# Nanobody design against a PH domain-containing protein from Hyphomicrobiales

Target sequence: MASIQEAPSKLVLKAGSTTLTFDKDSGKAILQQKMLLWNKKPVEFPLSEIDDIAVKSDVDGMSGAPIHHSVMHRRNGEITVLTTEEAKDAAETVKKLRGFVGLQS

Starting nanobody, numbered sequentially along the chain: QVQLVETGGGLVQAGGSLRLSCAASGSTSSLFLMGWFRQAPGKEREFVATINLVRLKTYYADSVKGRFTISRDNGKNMVYLQMHSLKPEDTAIYYCAASTEPTSTKLEDYAYWGQGTQVTVSS

Here is the predicted structure of the unmutated complex.
């Protein structure tokens, strides 16, 4: 389950083992991920690198069911921040993230 | 409330350069845009340039593209308008403005305004 805690200058998304923080005061995003055997080092990048945030829909190769990703498109690559079978959850996540960083709805 | 204070206006000869500054204070975390509008005598206030404060995306009026550069000081609530190759038709009162809209060049979408600073370009 994804959760978003939002304040005027800071947003924290928690989804599974992923924590994404946007901080307007520092102008930075921080991505933290826990792996099965170790914690991956946090990745920090400027909010200005974010070009778009969108839903990417696909089909799960094992089950054949629809699967939906909330994807952050950066100049230097994509980050998937949420994967869910619930299209509504992926879309709501995208909407909140877009609103926080000043992308049009 | 948000307060905006412009500095840097003055008299300059055609072909010259000038840098305007705008300081924002108050409840600035909800702002997405800070930018500049100008009003020449007898004319309507018109858009000049604006910058998105979060993603640093910039927008310019066609009449100033290539001559003016808008920028933000990281970690400060300061926005700058660097003006080069100034022309007599750039003469105007320049107003700093701020918006909670993420991408707009329309005057009505800017809720906060400074008192303006005069820029005069002599031939």
């Amino acid at each position: 389950m994804a959760s978003i805690q939002e304040a005027p200058s800071k947003l924290v998304l928690k989804a599974g083992s992923t924590t994404l923080t946007f901080d307007k005061d520092s102008g930075k995003a921080i991505l933290q991920q826990k792996m099965l055997l170790w914690n991956k080092k946090p990745v920090e990048f400027p909010l200005s690198e974010i070009d778009d945030i969108a839903v990417k829909s696909d089909v799960d190769g094992m089950s054949g069911a629809p699967i939906h990703h909330s994807v952050m498109h950066r100049r230097n690559g994509e980050i998937t921040v949420l994967t869910t079978e619930e299209a509504k959850d992926a879309a709501e996540t995208v909407k909140k993230l877009r609103g926080f960083v000043g992308l049009q709805s | 409330q948000v307060q905006l204070v412009e500095t840097g206006g003055g008299l300059v000869q055609a072909g010259g350069s000038l840098r305007l500054s705008c300081a924002a204070s108050g409840s600035t975390s909800s702002l997405f845009l800070m930018g500049w509008f100008r009003q020449a005598p007898g004319k309507e206030r018109e858009f000049v340039a604006t910058i998105n404060l979060v993603r640093l995306k910039t927008y310019y009026a066609d009449s100033v593209k290539g001559r003016f550069t808008i920028s933000r000081d990281n970690g400060k609530n300061m926005v700058y308008l660097q003006m080069h190759s100034l022309k007599p038709e750039d003469t105007a009162i320049y107003y700093c403005a701020a918006s909670t809209e993420p991408t707009s060049t329309k005057l009505e979408d800017y809720a906060y305004w400074g008192q303006g600073t005069q820029v005069t370009v002599s031939s």

All structures here were predicted, and each outcome came from comparing modelled interfaces rather than from measurement.

## The CDR loops around target G102

Step 1 applied F32Y/R55Y/P102F to the starting design, the first reference. Binder F32 had rested against target F100 and G102, and binder P102 against G102. R55 had touched target V101 and L103 and hydrogen-bonded to the backbone of V101 and G102. The combination was expected to hurt badly. The model could not place the variant reliably, perhaps because three aromatic replacements crowded one short stretch of target.

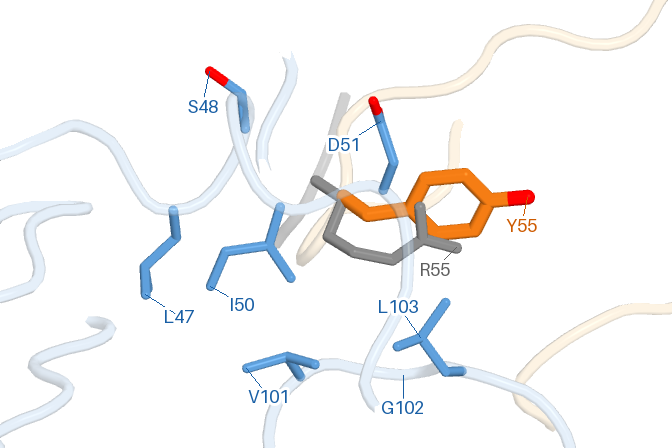
R55Y laid onto the reference pose near target V101, G102 and L103, with the old side chain gray, the new one orange and target residues blue. Here and below, any dashes link polar atoms that lie close in one sampled model; the text follows the consensus of the predictions, so the two can differ.

In step 2, S29F/P102T replaced a CDR1 serine touching target P8 and the CDR3 proline beside target G102. This too was expected to hurt severely. No dependable complex emerged to explain why, although removing a proline can loosen a loop.

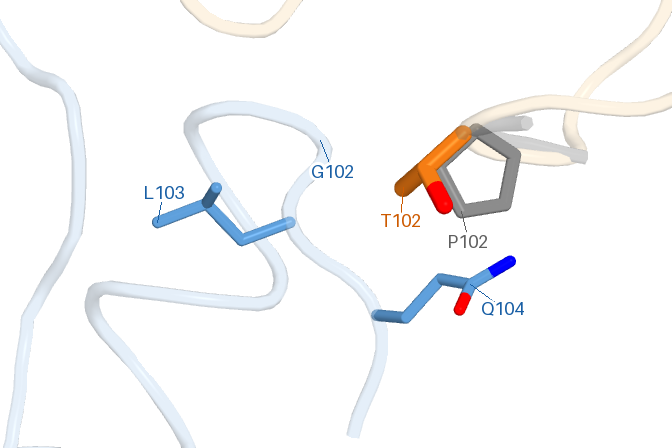
P102T laid onto the reference pose beside target G102, L103 and Q104.

## CDR2 and target V101

Step 3, N52Q/R55L, changed the two CDR2 residues hydrogen-bonded to the backbone of target G102; R55 had also bonded to V101. The pair was expected to help greatly and became the reference. Q52 bonded to the V101 backbone, L55 kept the contacts with target V101 and L103, and F32 gained V101, while binder T103 lost some contact with target Q104. Plausibly, leucine suited the two nonpolar side chains while glutamine satisfied the backbone.

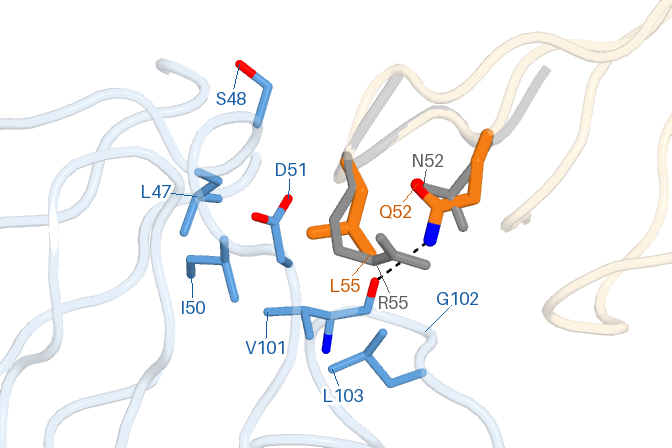
N52Q/R55L with target L47, V101, G102 and L103.

Step 4 made the single edit Q52S at the residue bonded to target V101. It was expected to hurt a great deal. S52 held no consistent contact, the pose shifted, and F32 came away from target F100. Serine was probably too short to bridge the gap.

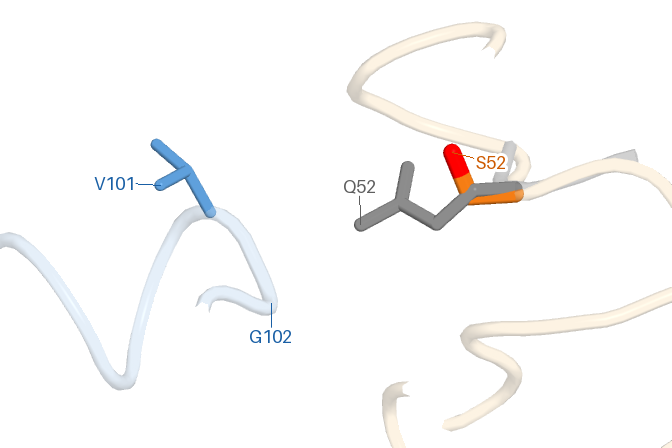
Q52S beside target V101 and G102.

## The hydrophobic patch and its edges

Step 5 combined F32Y/L56F/T103I. F32 had lain against target F100, V101 and G102, L56 had touched S48, and T103 had hydrogen-bonded to Q104. Together they were expected to hurt heavily. Yet Y32 added hydrogen bonds to target K24 and the backbone of G99 and F100, and F56 still met S48. I103 touched Q104 without bonding, a possible cost, but the contacts did not explain so large a decline.

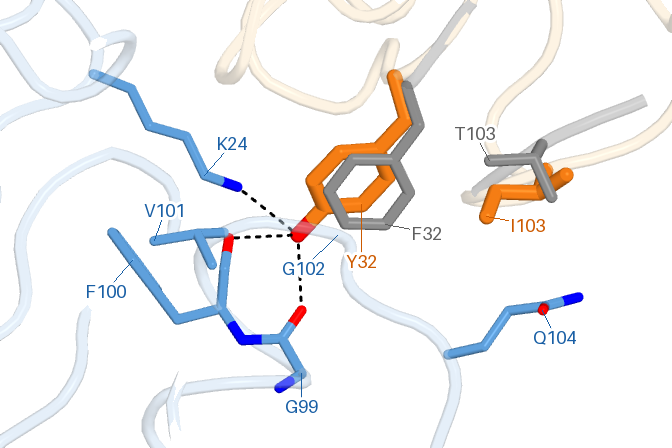
F32Y/T103I with target K24, G99, F100 and Q104.

Q52N/V54I/L55R, in step 6, restored the original residues at the two positions contacting target V101 and enlarged V54, which had sat against K24, L47 and V101. The set was expected to hurt substantially. N52 only grazed target V101 and G102, I54 kept valine's partners, and R55 bonded to the V101 backbone. Undoing step 3 was the likely cause, though I54 was not tested alone.

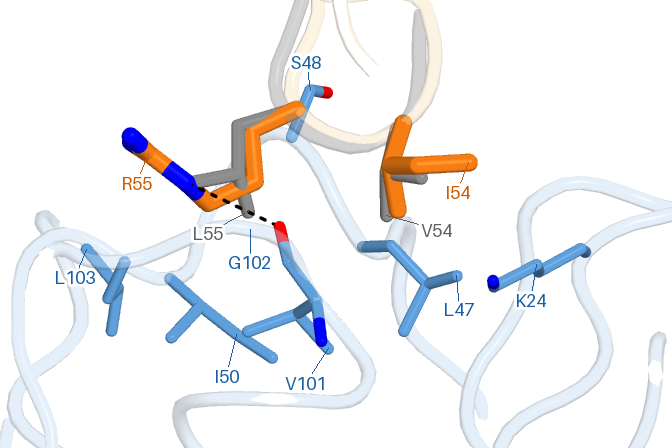
V54I/L55R among target K24, L47, V101 and L103.

Step 7 tried F32L/L55I/T103H, at residues that had respectively covered target F100 to G102, touched V101 and L103, and bonded to Q104. The variant was expected to hurt considerably. L32 reached only G102, I55 kept leucine's partners, and H103 touched Q104 without a hydrogen bond. Binder Q52 also lost its bond to V101. Several small losses may have added up.

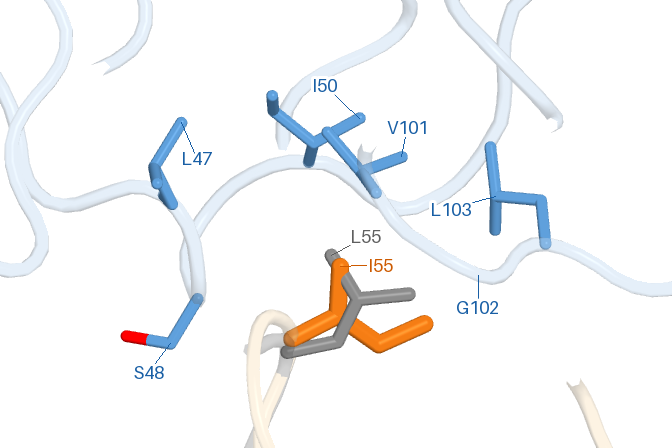
L55I near target L47, V101 and L103.

## The flanks at target P8 and Q104

In step 8, S29N/P102V altered the serine next to target P8 and the proline now against G102 and Q104. These edits were expected to hurt sharply. Both new residues kept the same partners and T103 gained contact with Q104, but the Q52 bond to target V101 disappeared. The contacts offered little explanation; a change in loop shape without the proline was one possibility.

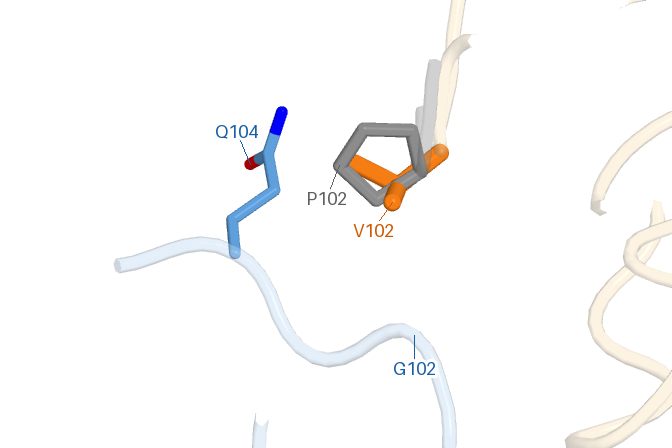
P102V against target G102 and Q104.

## Position 55 and its neighbours

Step 9 introduced V54I/L55R/L56R, three consecutive CDR2 residues that had spanned target K24, L47, S48, V101 and L103. The trio was expected to hurt greatly. I54 and R56 kept their partners, and the S29 backbone gained a bond to K24. R55, however, left V101 and bonded to the backbone of target I50 and D51. F32 lost F100 and V101, and Q52 lost its bond, suggesting that the new polar contacts came at the expense of the nonpolar centre.

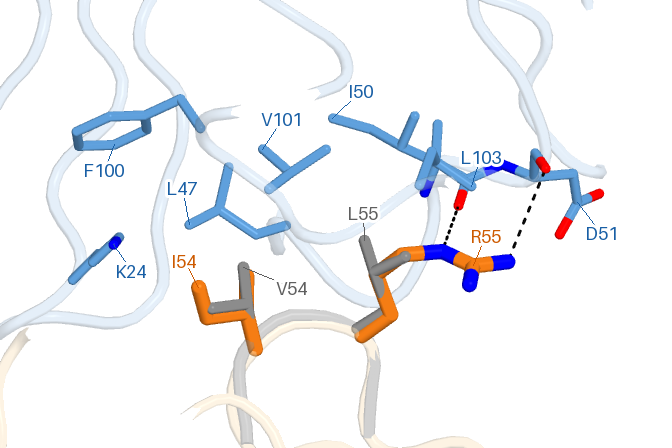
V54I/L55R with target L47, I50, D51, V101 and L103.

Step 10 was F32V/L55F/T103M. The old residues had contacted target F100 to G102, V101 and L103, and Q104, respectively. The change was expected to hurt severely, and the binding mode became uncertain. Shrinking one hydrophobic residue while enlarging another may have spoiled the fit.

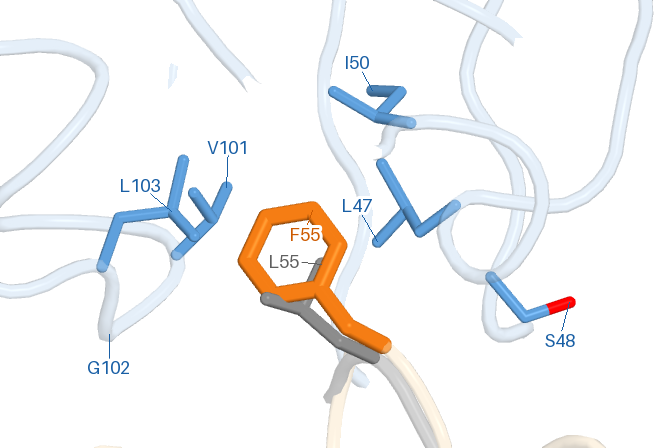
L55F near target I50, V101 and L103.

Step 11 made L55R alone, replacing the leucine against target V101 and L103. It was expected to hurt, though less than the multiple edits containing it. R55 kept both partners and added contact with I50, including a backbone hydrogen bond. Meanwhile S29 lost target P8, and F32 lost F100 and V101. Arginine's reach toward a polar partner apparently disturbed CDR1, which suggested that leucine had contributed to the gain in step 3.

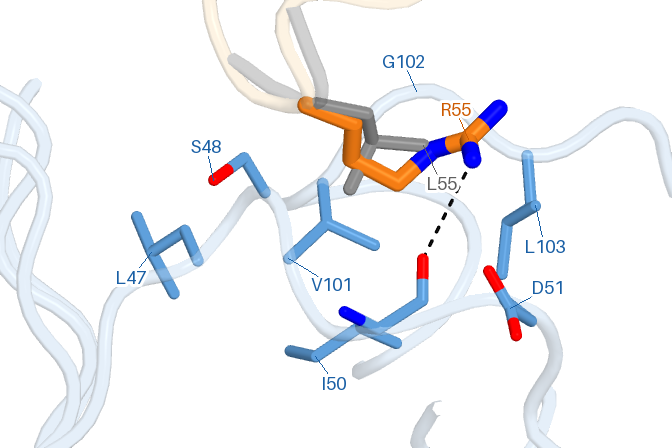
L55R with target I50, D51, V101 and L103.

For step 12, F32D/L55V/L56S replaced three hydrophobic residues that had touched target F100 to G102, L103 and S48. This was expected to hurt badly. The prediction settled on no clear arrangement. Less nonpolar surface and a charge beside target F100 were plausible causes.

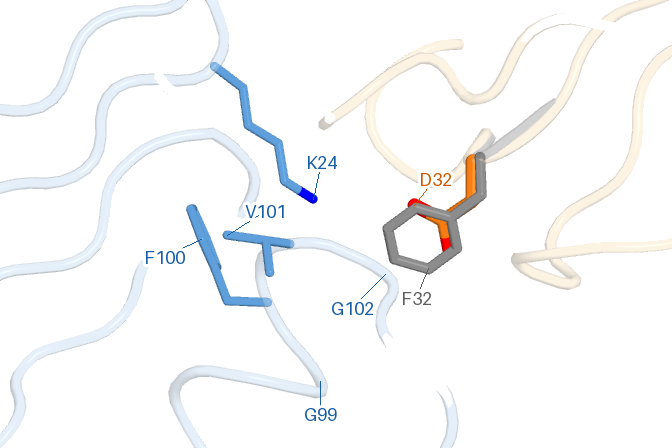
F32D laid onto the reference pose near target K24, F100 and V101.

## The approach to target F100 and V101

Step 13 tested Q52Y, exchanging the glutamine bonded to the backbone of target V101. On its own it was expected to hurt heavily. The nanobody could no longer be positioned with confidence. A rigid ring probably could not fit where the slender, flexible glutamine had.

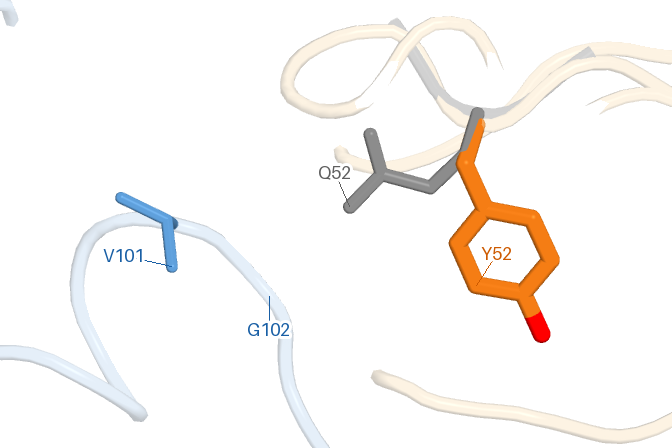
Q52Y laid onto the reference pose beside target V101 and G102.

Step 14 paired F32Y/L55W, at two residues that had shared target V101, with F32 also on F100 and G102 and L55 on L103. The pair was expected to hurt a great deal and yielded no trustworthy structure. Since Y32 had been accommodated in step 5, tryptophan's bulk was the likelier obstacle, although it was never isolated.

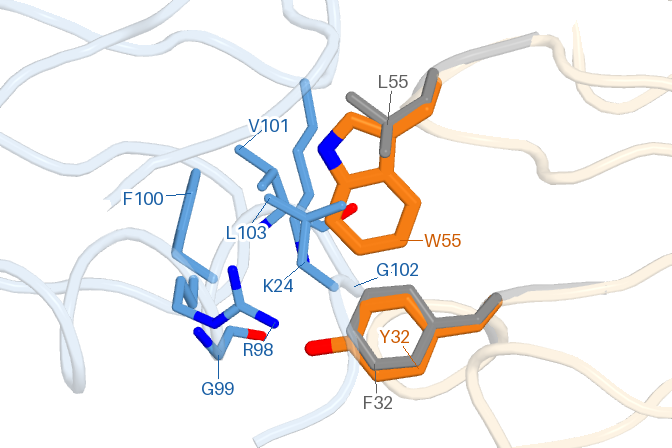
F32Y/L55W laid onto the reference pose near target F100, V101 and L103.

## CDR1 and target P8

In step 15, S29Y replaced a serine whose only partner had been target P8. The edit was expected to help, and it joined the reference. Y29 lay against target P8, S9, K24 and D25, hydrogen-bonded to D25, and bonded to K24 through its own backbone. Tyrosine seemed to suit this partly polar edge by offering both a broad ring and a hydroxyl. The Q52 bond to target V101 vanished, so that bond was evidently not essential.

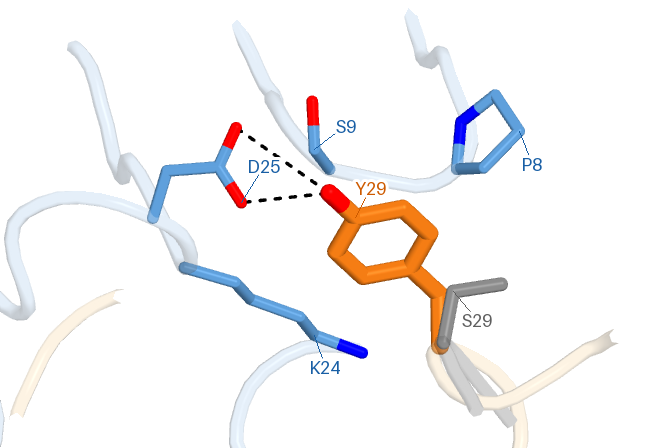
S29Y with target P8, S9, K24 and D25.

## From target L47 to Q104

Step 16 brought F32L/V54Y/T103K. F32 had contacted target F100 to G102, V54 had touched K24, L47 and V101, and T103 had bonded to Q104. The three were expected to help and were carried forward. Y54 lay against K24 and L47 and formed a backbone-to-backbone hydrogen bond with target S48. L32 touched only G102, and K103 met Q104 without bonding. The new main-chain pairing may have outweighed those losses, but no variant separated the three edits.

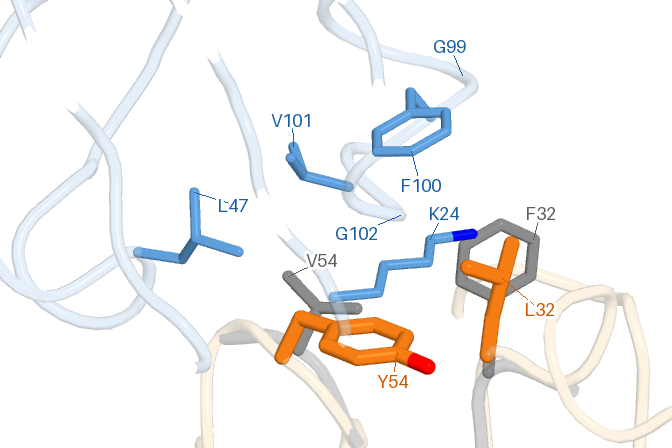
F32L/V54Y with target K24, L47, F100 and G102.

Step 17 put L55R into this new reference, where leucine still touched target V101 and L103. Once more it was expected to hurt. R55 kept those contacts and bonded to the backbone of target I50 and D51, while binder P102 gained target L103. The contacts alone did not explain the decline; the cost of partly burying a charge may have exceeded the return from the bonds.

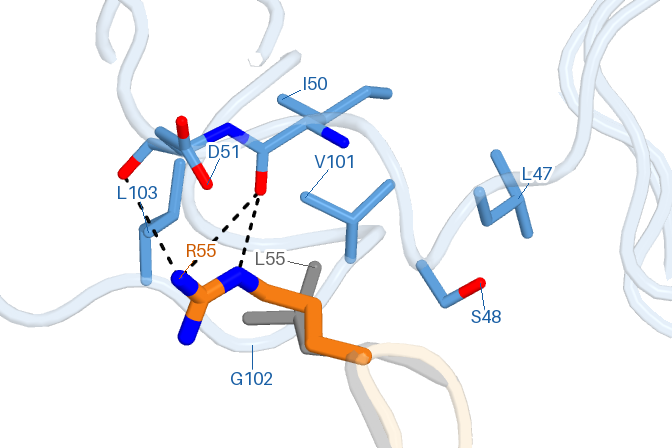
L55R beside target I50, D51, V101 and L103.

Step 18 made Y29F/Y54S/P102N. Y29 had engaged target P8, S9, K24 and D25, Y54 had met K24, L47 and S48, and P102 had touched G102 and Q104. The combination was expected to hurt severely, and its placement was unreliable. Removing a hydroxyl, an aromatic ring and a proline probably weakened three parts of the interface at once.

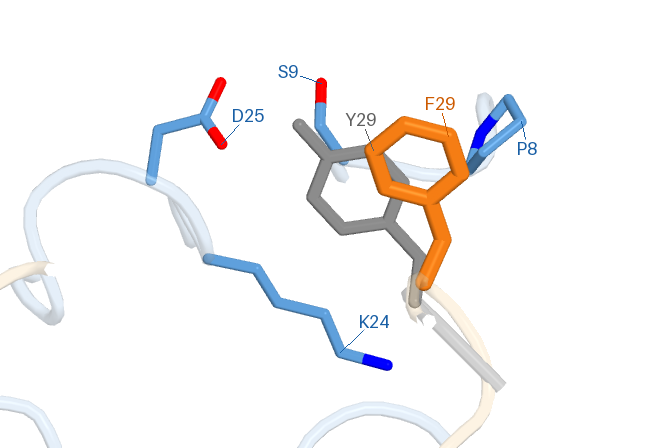
Y29F laid onto the reference pose near target P8, S9, K24 and D25.

## The interface as a whole

The best design came from step 16 and carried S29Y/F32L/N52Q/V54Y/R55L/T103K. Its interface was confidently modelled, and together the edits were expected to help greatly relative to the start.

Final sequence: QVQLVETGGGLVQAGGSLRLSCAASGSTYSLLLMGWFRQAPGKEREFVATIQLYLLKTYYADSVKGRFTISRDNGKNMVYLQMHSLKPEDTAIYYCAASTEPKSTKLEDYAYWGQGTQVTVSS

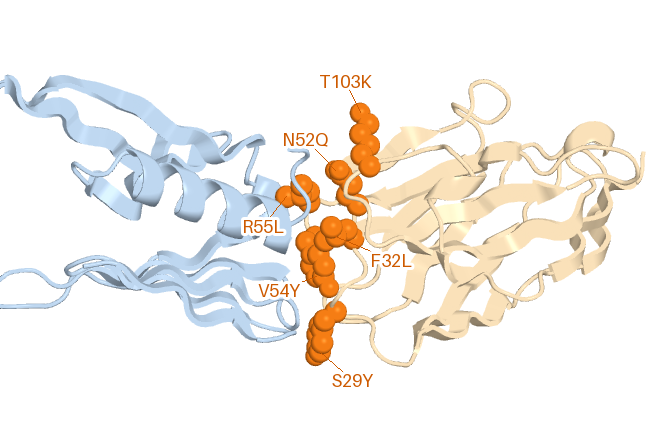
The final complex, with the target pale blue, the binder pale orange and side chains that differ from the start as orange spheres.

The predictions favored a medium-sized hydrophobic side chain at binder position 55, with leucine against target V101 and L103. They favored tyrosine at 29, covering target P8, S9, K24 and D25, and glutamine at 52, even though its hydrogen bond did not persist. Y54, against target K24 and L47 and paired with the S48 backbone, was favored only as part of a set with L32 at target G102 and K103 at Q104. Binder L56 at target S48 and P102 at G102 and Q104 were best left alone, though their replacements always came with other edits.

The predictions argued against arginine at 55, against serine or tyrosine at 52 and, less directly, against aromatic rings at 55. Extra hydrogen bonds were not enough to improve a design, particularly when they accompanied a charge at the nonpolar patch formed by target V101 and L103.